# Binder mutations against a Collinsella DUF1499 domain-containing protein

The target is a DUF1499 domain-containing protein from Collinsella, or possibly one domain of it.

Target sequence: MGFADQQLQLQVPYSPDDTFNALKAAMEKLPKVKVDSASPTTRTVAAEIGMSLWSWGENISISVVPVEGGSGVTVKSSSKVRANVLNGGKNAKNIAKIVDALSKELERYPQVSQTIETLADSG

Starting minibinder: MSFVERVAAALRRIAERYKKDGVEAEVYPERNGGRPWLVRMIRSNSVRLIARLVKDFNREIEKMAKEEQ

Nothing here has been measured: all structures and all effects on binding are computed predictions.

## Ala51 to Met

The Ala51 to Met variant is predicted to bind far more weakly than the reference, meaning the best design so far, here the starting binder. Ala51, in the binder's second helix, only grazes Val99, Asp100 and Ser103 on a target helix. Methionine presses against all of them, but binder Val47 loses target Val12 and Tyr14, and binder Ser44 loses its backbone hydrogen bond to target Gln11. The longer side chain probably wedges this end of the interface open. Ala51 stays.

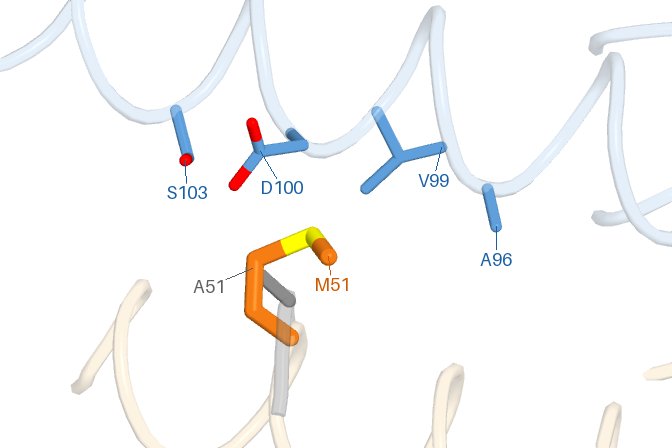
Ala51 to Met near target Ala96, Val99, Asp100 and Ser103, with the old side chain gray, the new one orange and target residues blue. Each close-up shows one of several predicted models, with close polar atoms joined by dashes; the text follows the consensus of the predictions, so the two can differ.

## Ser44 to Gln

Predicted affinity falls when Ser44 is mutated to Gln. Ser44 ends the binder's second strand, which pairs with a target strand, and its backbone hydrogen-bonds to that of target Gln11. Glutamine loses this bond and merely brushes target Pro13. Although the bond needs no side-chain atoms, a larger residue may disturb the local shape that allows it. Serine is kept.

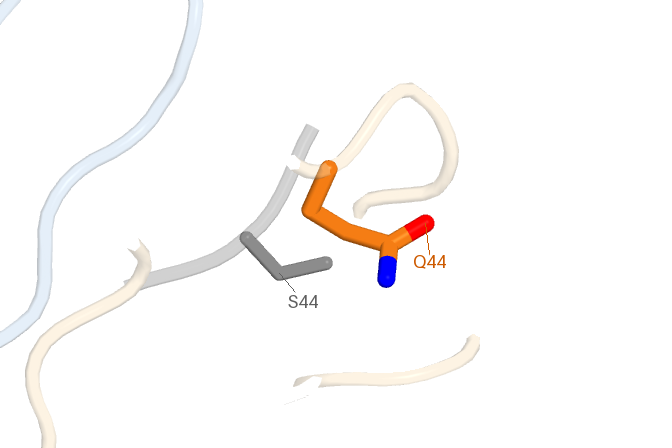
Ser44 to Gln, with no target residue close enough to be drawn.

## Leu38 to Asp

The Leu38 to Asp variant is expected to bind about as tightly as the reference. Leu38, on the same binder strand, rests against target Phe3, whereas aspartate finds no stable partner. The binder shifts: its own Phe3, Val4 and Val7 leave target Phe3, while its Met41 reaches target Gln11 and its Ala51 settles against target Val99 and Asp100. These gains may offset the losses, but the mutation is not carried forward.

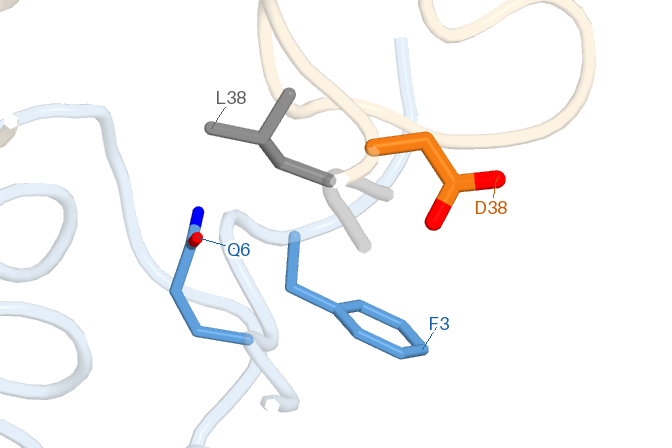
Leu38 to Asp beside target Phe3 and Gln6.

## Ile50 to Val

Mutating Ile50 to Val diminishes modelled binding. From the second helix, Ile50 lies against Leu10 on the target strand. Valine, one carbon smaller, hardly reaches target Leu10 or Val99. Binder Ile42 also loses Leu10, binder Val7 loses target Phe3, and the backbone bond from binder Ser44 to target Gln11 disappears. The smaller residue seems to underfill a hydrophobic cluster that steadies the strand pairing. The reference is unchanged.

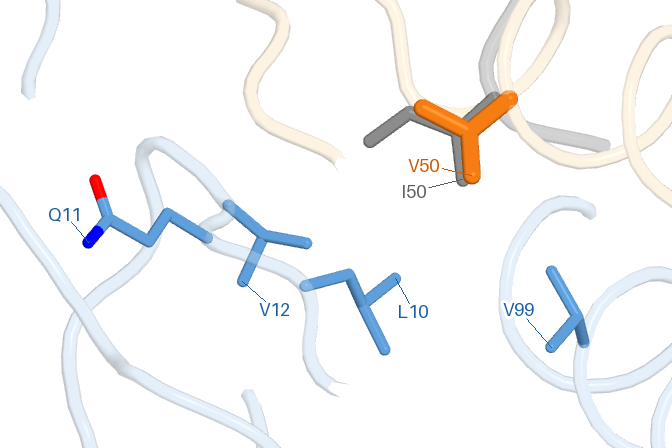
Ile50 to Val with target Leu10, Gln11, Val12 and Val99.

## Ile50 to Trp

The computed interaction of the Ile50 to Trp variant is weaker than that of the reference. Tryptophan keeps target Leu10 and spreads over Val12, Val99, Ser103 and Leu106. Binder Leu38 gains a backbone bond to target Asp5 and contact with Gln6, while binder Val47 loses target Val12. The added contacts do not explain the decline. Together with the valine result, it suggests a space suited to isoleucine's size and shape, and Ile50 remains.

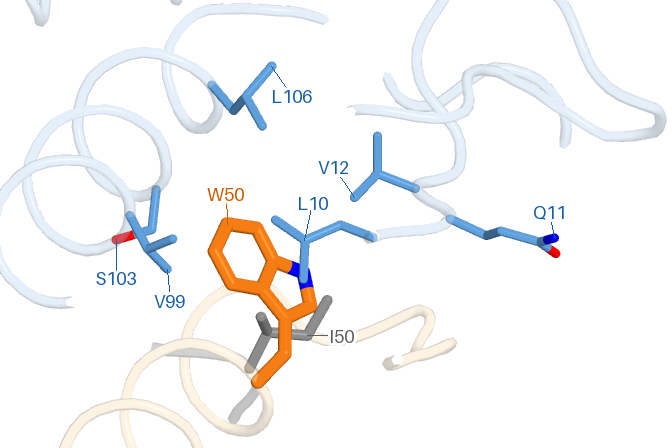
Ile50 to Trp among target Leu10, Gln11, Val12, Val99, Ser103 and Leu106.

## Arg43 to His

Predicted affinity is essentially unchanged after mutating Arg43 to His. Arg43, on the pairing strand, lies along target Gln11 and hydrogen-bonds to it. Histidine keeps the contact without the hydrogen bond, and binder Ser44 loses its backbone bond to Gln11 too. Neither bond appears essential alone, so losing the Ser44 bond probably does not fully explain the earlier declines. Arginine stays.

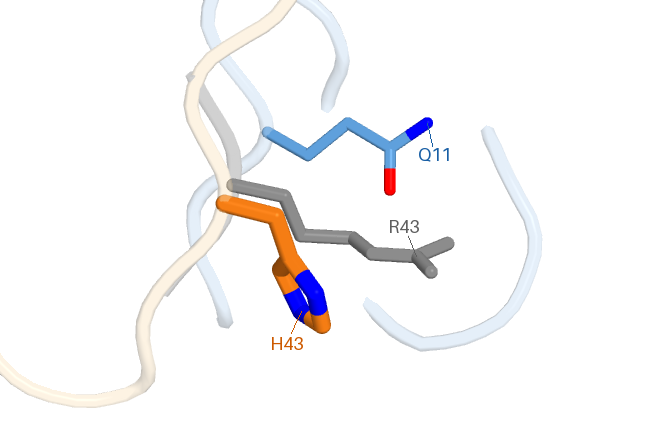
Arg43 to His next to target Gln11.

## Val54 to Phe

The Val54 to Phe variant is expected to bind much less tightly than the reference. Val54, in the second helix, fits between Leu8 on the target strand and Ala96 and Val99 on the target helix. Phenylalanine trades Val99 for Ile95, and binder Ile42 loses target Leu10. Binder Arg35 also comes up against the like-charged target Arg82. The ring is probably too bulky for this groove and displaces the binder. Valine is retained.

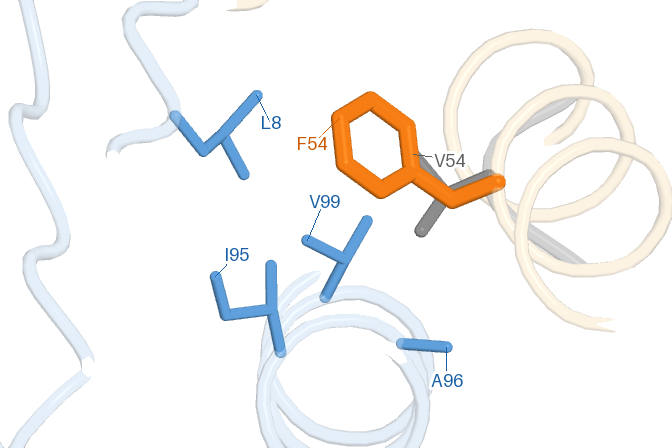
Val54 to Phe with target Leu8, Ile95, Ala96 and Val99.

## Asn58 to Arg

Mutating Asn58 to Arg enhances predicted binding. Asn58, a helical turn beyond Val54, contacts target Ala92, Lys93 and Ala96 and hydrogen-bonds to the Lys93 backbone. Arginine covers the same residues, loses that bond and brings a positive charge near Lys93, which would normally be unfavorable. Binder Val54, however, gains target Ile95. Arginine's long, flexible chain and greater helix propensity may seat the helix better, though the contacts leave the cause uncertain. This variant becomes the reference.

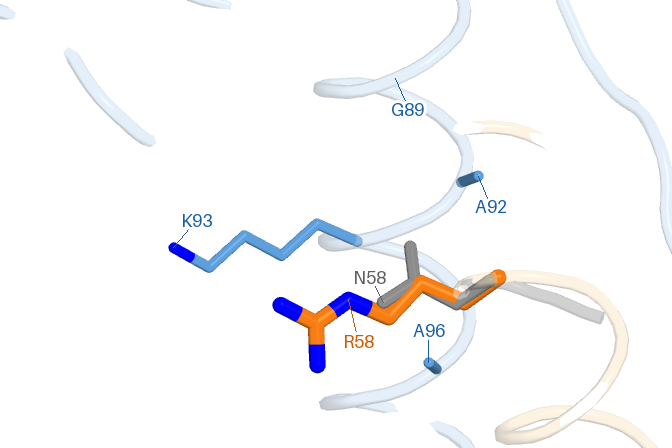
Asn58 to Arg alongside target Gly89, Ala92, Lys93 and Ala96.

## Ala65 to Ile

In the model, the Ala65 to Ile variant matches the strength of the Arg58 reference. Ala65, near the end of the second helix, skims target Val85, whereas isoleucine rests on target Gly88. This edge of the interface appears to have room for a larger hydrophobic residue but little to offer it. Alanine is kept.

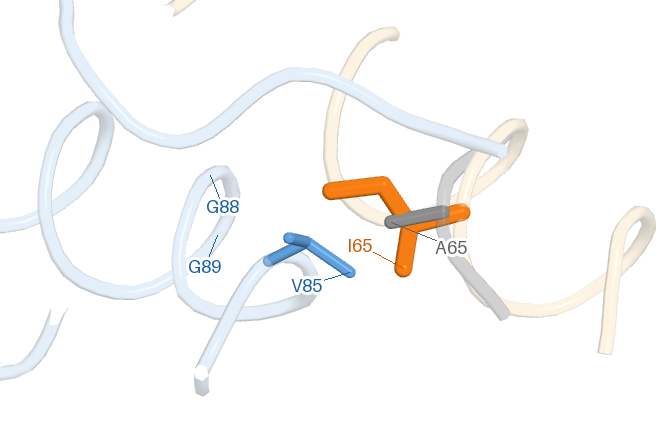
Ala65 to Ile near target Val85, Gly88 and Gly89.

## Pro36 to Gly

Computed affinity holds steady when Pro36 is mutated to Gly. Pro36, near the start of the pairing strand, makes only glancing contact with target Phe3 and Ala4. Glycine is similarly loose against target Gly2 through Asp5. Exchanging a rigid residue for a flexible one seems to matter little while this end of the strand is so lightly engaged. Proline stays.

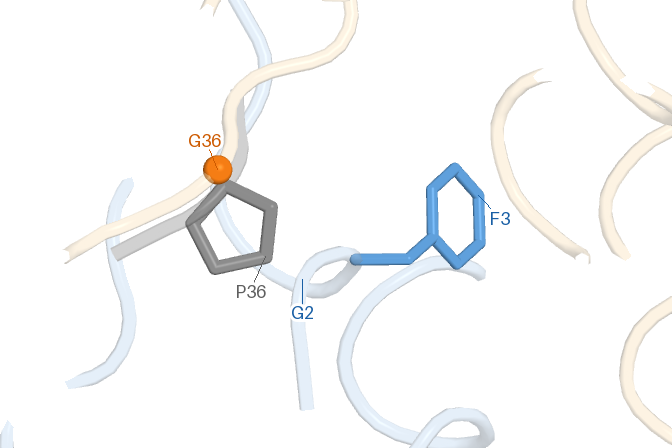
Pro36 to Gly beside target Gly2 and Phe3.

## Ile61 to Glu

The Ile61 to Glu variant is predicted to bind less tightly than the reference. Ile61, in the second helix, makes hydrophobic contact with target Phe3 and Ala92. Glutamate gives up both for a hydrogen bond to target Gln6. That bond probably cannot repay the lost packing and the cost of putting a carboxylate in nonpolar surroundings. The reference keeps Ile61.

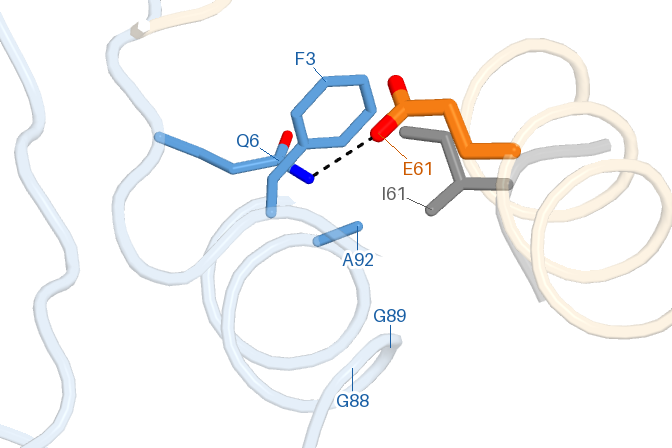
Ile61 to Glu with target Phe3, Gln6, Gly88, Gly89 and Ala92.

## Arg40 to Thr

Mutating Arg40 to Thr strengthens modelled binding. In the reference, Arg40 sits in the middle of the pairing strand, with backbone bonds to target Gln7 and Gln9 and a further hydrogen bond to Gln6. Threonine drops the Gln6 bond, keeps the backbone bonds and nestles against target Leu8. Binder Pro36 now contacts target Ala4 and bonds to the Asp5 backbone. Threonine is compact, β-branched and common in strands, which plausibly lets the pairing extend. This variant, carrying Thr40 and Arg58, becomes the reference.

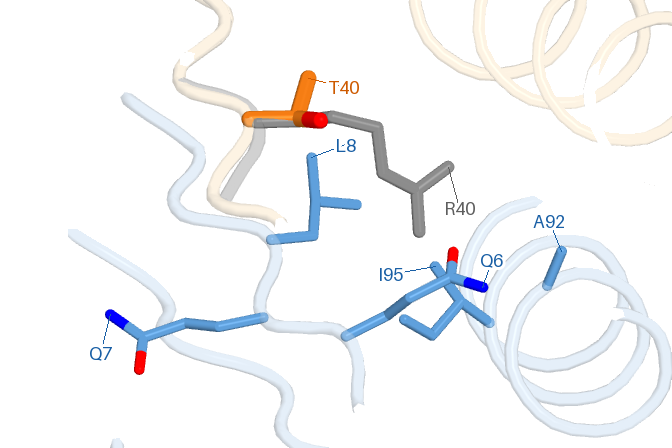
Arg40 to Thr with target Gln6, Gln7, Leu8, Ala92 and Ile95.

## Arg58 to Phe

The predicted interaction weakens in the Arg58 to Phe variant. Phenylalanine removes the like charge beside target Lys93 and still touches Ala92 and Lys93, but it loses Ala96. Binder Lys55 no longer lies against target Asp100, and binder Pro36 loses its hold on target Ala4 and Asp5. A rigid ring may follow the target helix less well than arginine does, with effects reaching the strand. Arg58 stays.

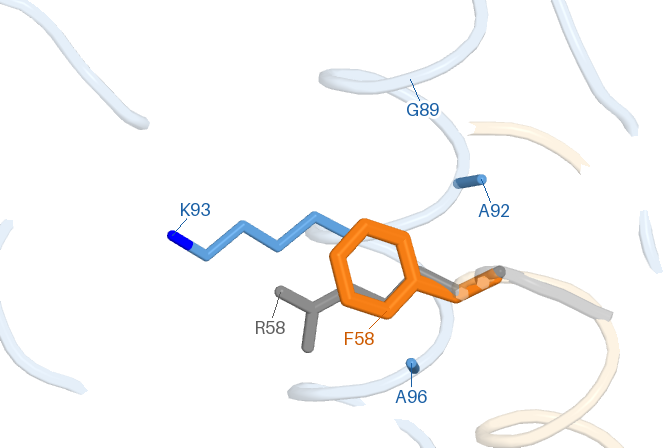
Arg58 to Phe near target Gly89, Ala92, Lys93 and Ala96.

## Leu38 to Lys

Expected affinity is reduced after mutating Leu38 to Lys. In the current reference, Leu38 contacts target Phe3 and Gln6 and makes backbone bonds to Asp5 and Gln7. Lysine keeps the side-chain contacts and hydrogen-bonds to Gln6, and binder Val54 gains target Leu8, but the Asp5 backbone bond is lost. Aspartate was tolerated here in the starting binder, which lacked these backbone bonds, so position 38 may matter more once the pairing is longer. Leucine is retained.

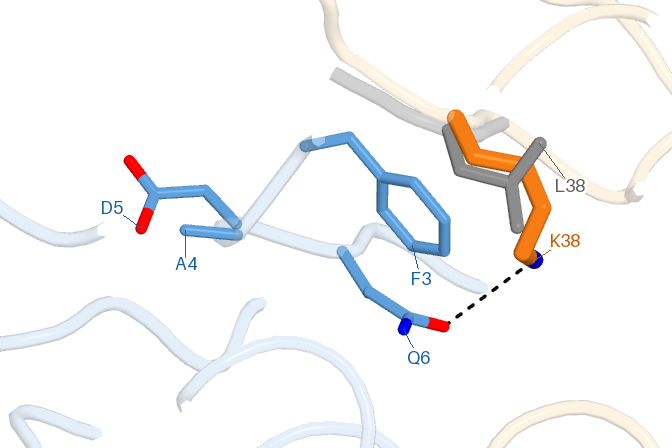
Leu38 to Lys beside target Phe3, Ala4, Asp5 and Gln6.

## Lys55 to Glu

The Lys55 to Glu variant is predicted to bind roughly as well as the reference. Lys55, in the second helix, lies against target Asp100 and forms a salt bridge with it. Glutamate loses both interactions and only grazes target Ala96. Tolerance of a charge reversal suggests that the bridge contributes little, as is common where water can reach the charges. The mutation is not adopted.

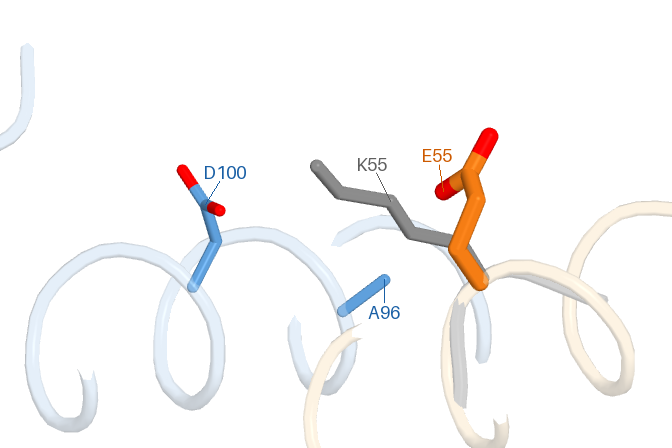
Lys55 to Glu with target Ala96 and Asp100.

## Lys55 to Arg

Mutating Lys55 to Arg preserves computed binding. Arginine maintains the salt bridge to target Asp100, though without lysine's close packing against it. Since lysine, arginine and glutamate all fare alike, the charge at this position seems unimportant. Lysine stays.

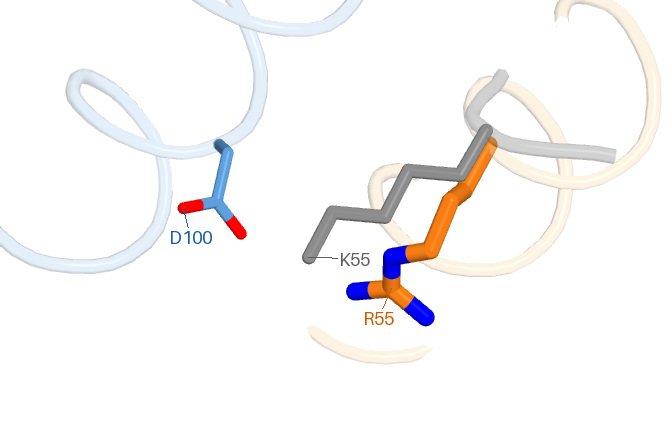
Lys55 to Arg next to target Asp100.

## Arg58 to Met

The modelled interaction of the Arg58 to Met variant loses strength against the reference. Methionine covers target Ala92, Lys93 and Ala96 as arginine does, without the like charge, and binder Glu62 gains a salt bridge to Lys93. Yet binder Pro36 loses target Ala4, and both Pro36 and Leu38 lose their backbone bonds to target Asp5. Phenylalanine loosened the same end of the strand, so arginine may help position the binder as a whole, in a way its own contacts do not reveal. Arg58 is kept.

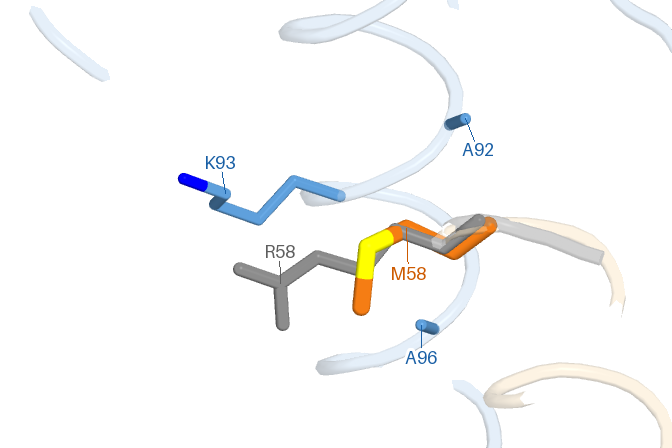
Arg58 to Met alongside target Ala92, Lys93 and Ala96.

## The final design

The best design carries Asn58 to Arg and Arg40 to Thr. It is predicted to bind far better than the starting binder, and its interface is modelled with confidence.

Final sequence: MSFVERVAAALRRIAERYKKDGVEAEVYPERNGGRPWLVTMIRSNSVRLIARLVKDFRREIEKMAKEEQ

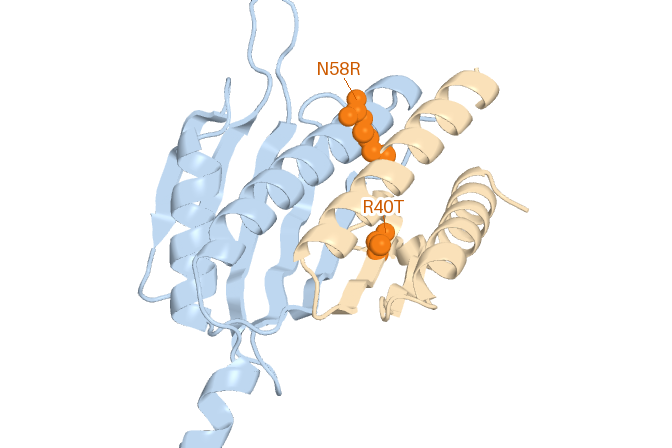
The whole final complex, with the target pale blue, the binder pale orange and the side chains that differ from the start as orange spheres.

## What the target wants from a binder

The predictions favor a binder strand that pairs with the target from Asp5 to Gln11, through the backbones of binder Pro36, Leu38, Thr40, Ile42 and Ser44. Threonine suits position 40, next to target Leu8, and Ile42 covers target Leu8 and Leu10. Serine is preferred to glutamine at 44, and leucine to lysine at 38 once the pairing is extended.

Beside this strand, the predictions favor a helix with closely fitted side chains. That means small Ala51 facing the target helix, Val54 against target Ile95, Ala96 and Val99, and Ile50 against target Leu10. Position 61 does better with hydrophobic isoleucine against target Phe3 and Ala92. At 58, arginine outperforms asparagine, phenylalanine and methionine despite the nearby target Lys93.

The changes to avoid are extra bulk at 51 and 54, which carries the largest predicted penalties, a smaller or much larger residue at 50, and a negative charge at 61. Positions 36, 43, 55 and 65 tolerate the mutations tried, without gain. Added contacts at a mutated residue are a poor guide to predicted affinity, especially when the strand pairing or neighboring packing gives way.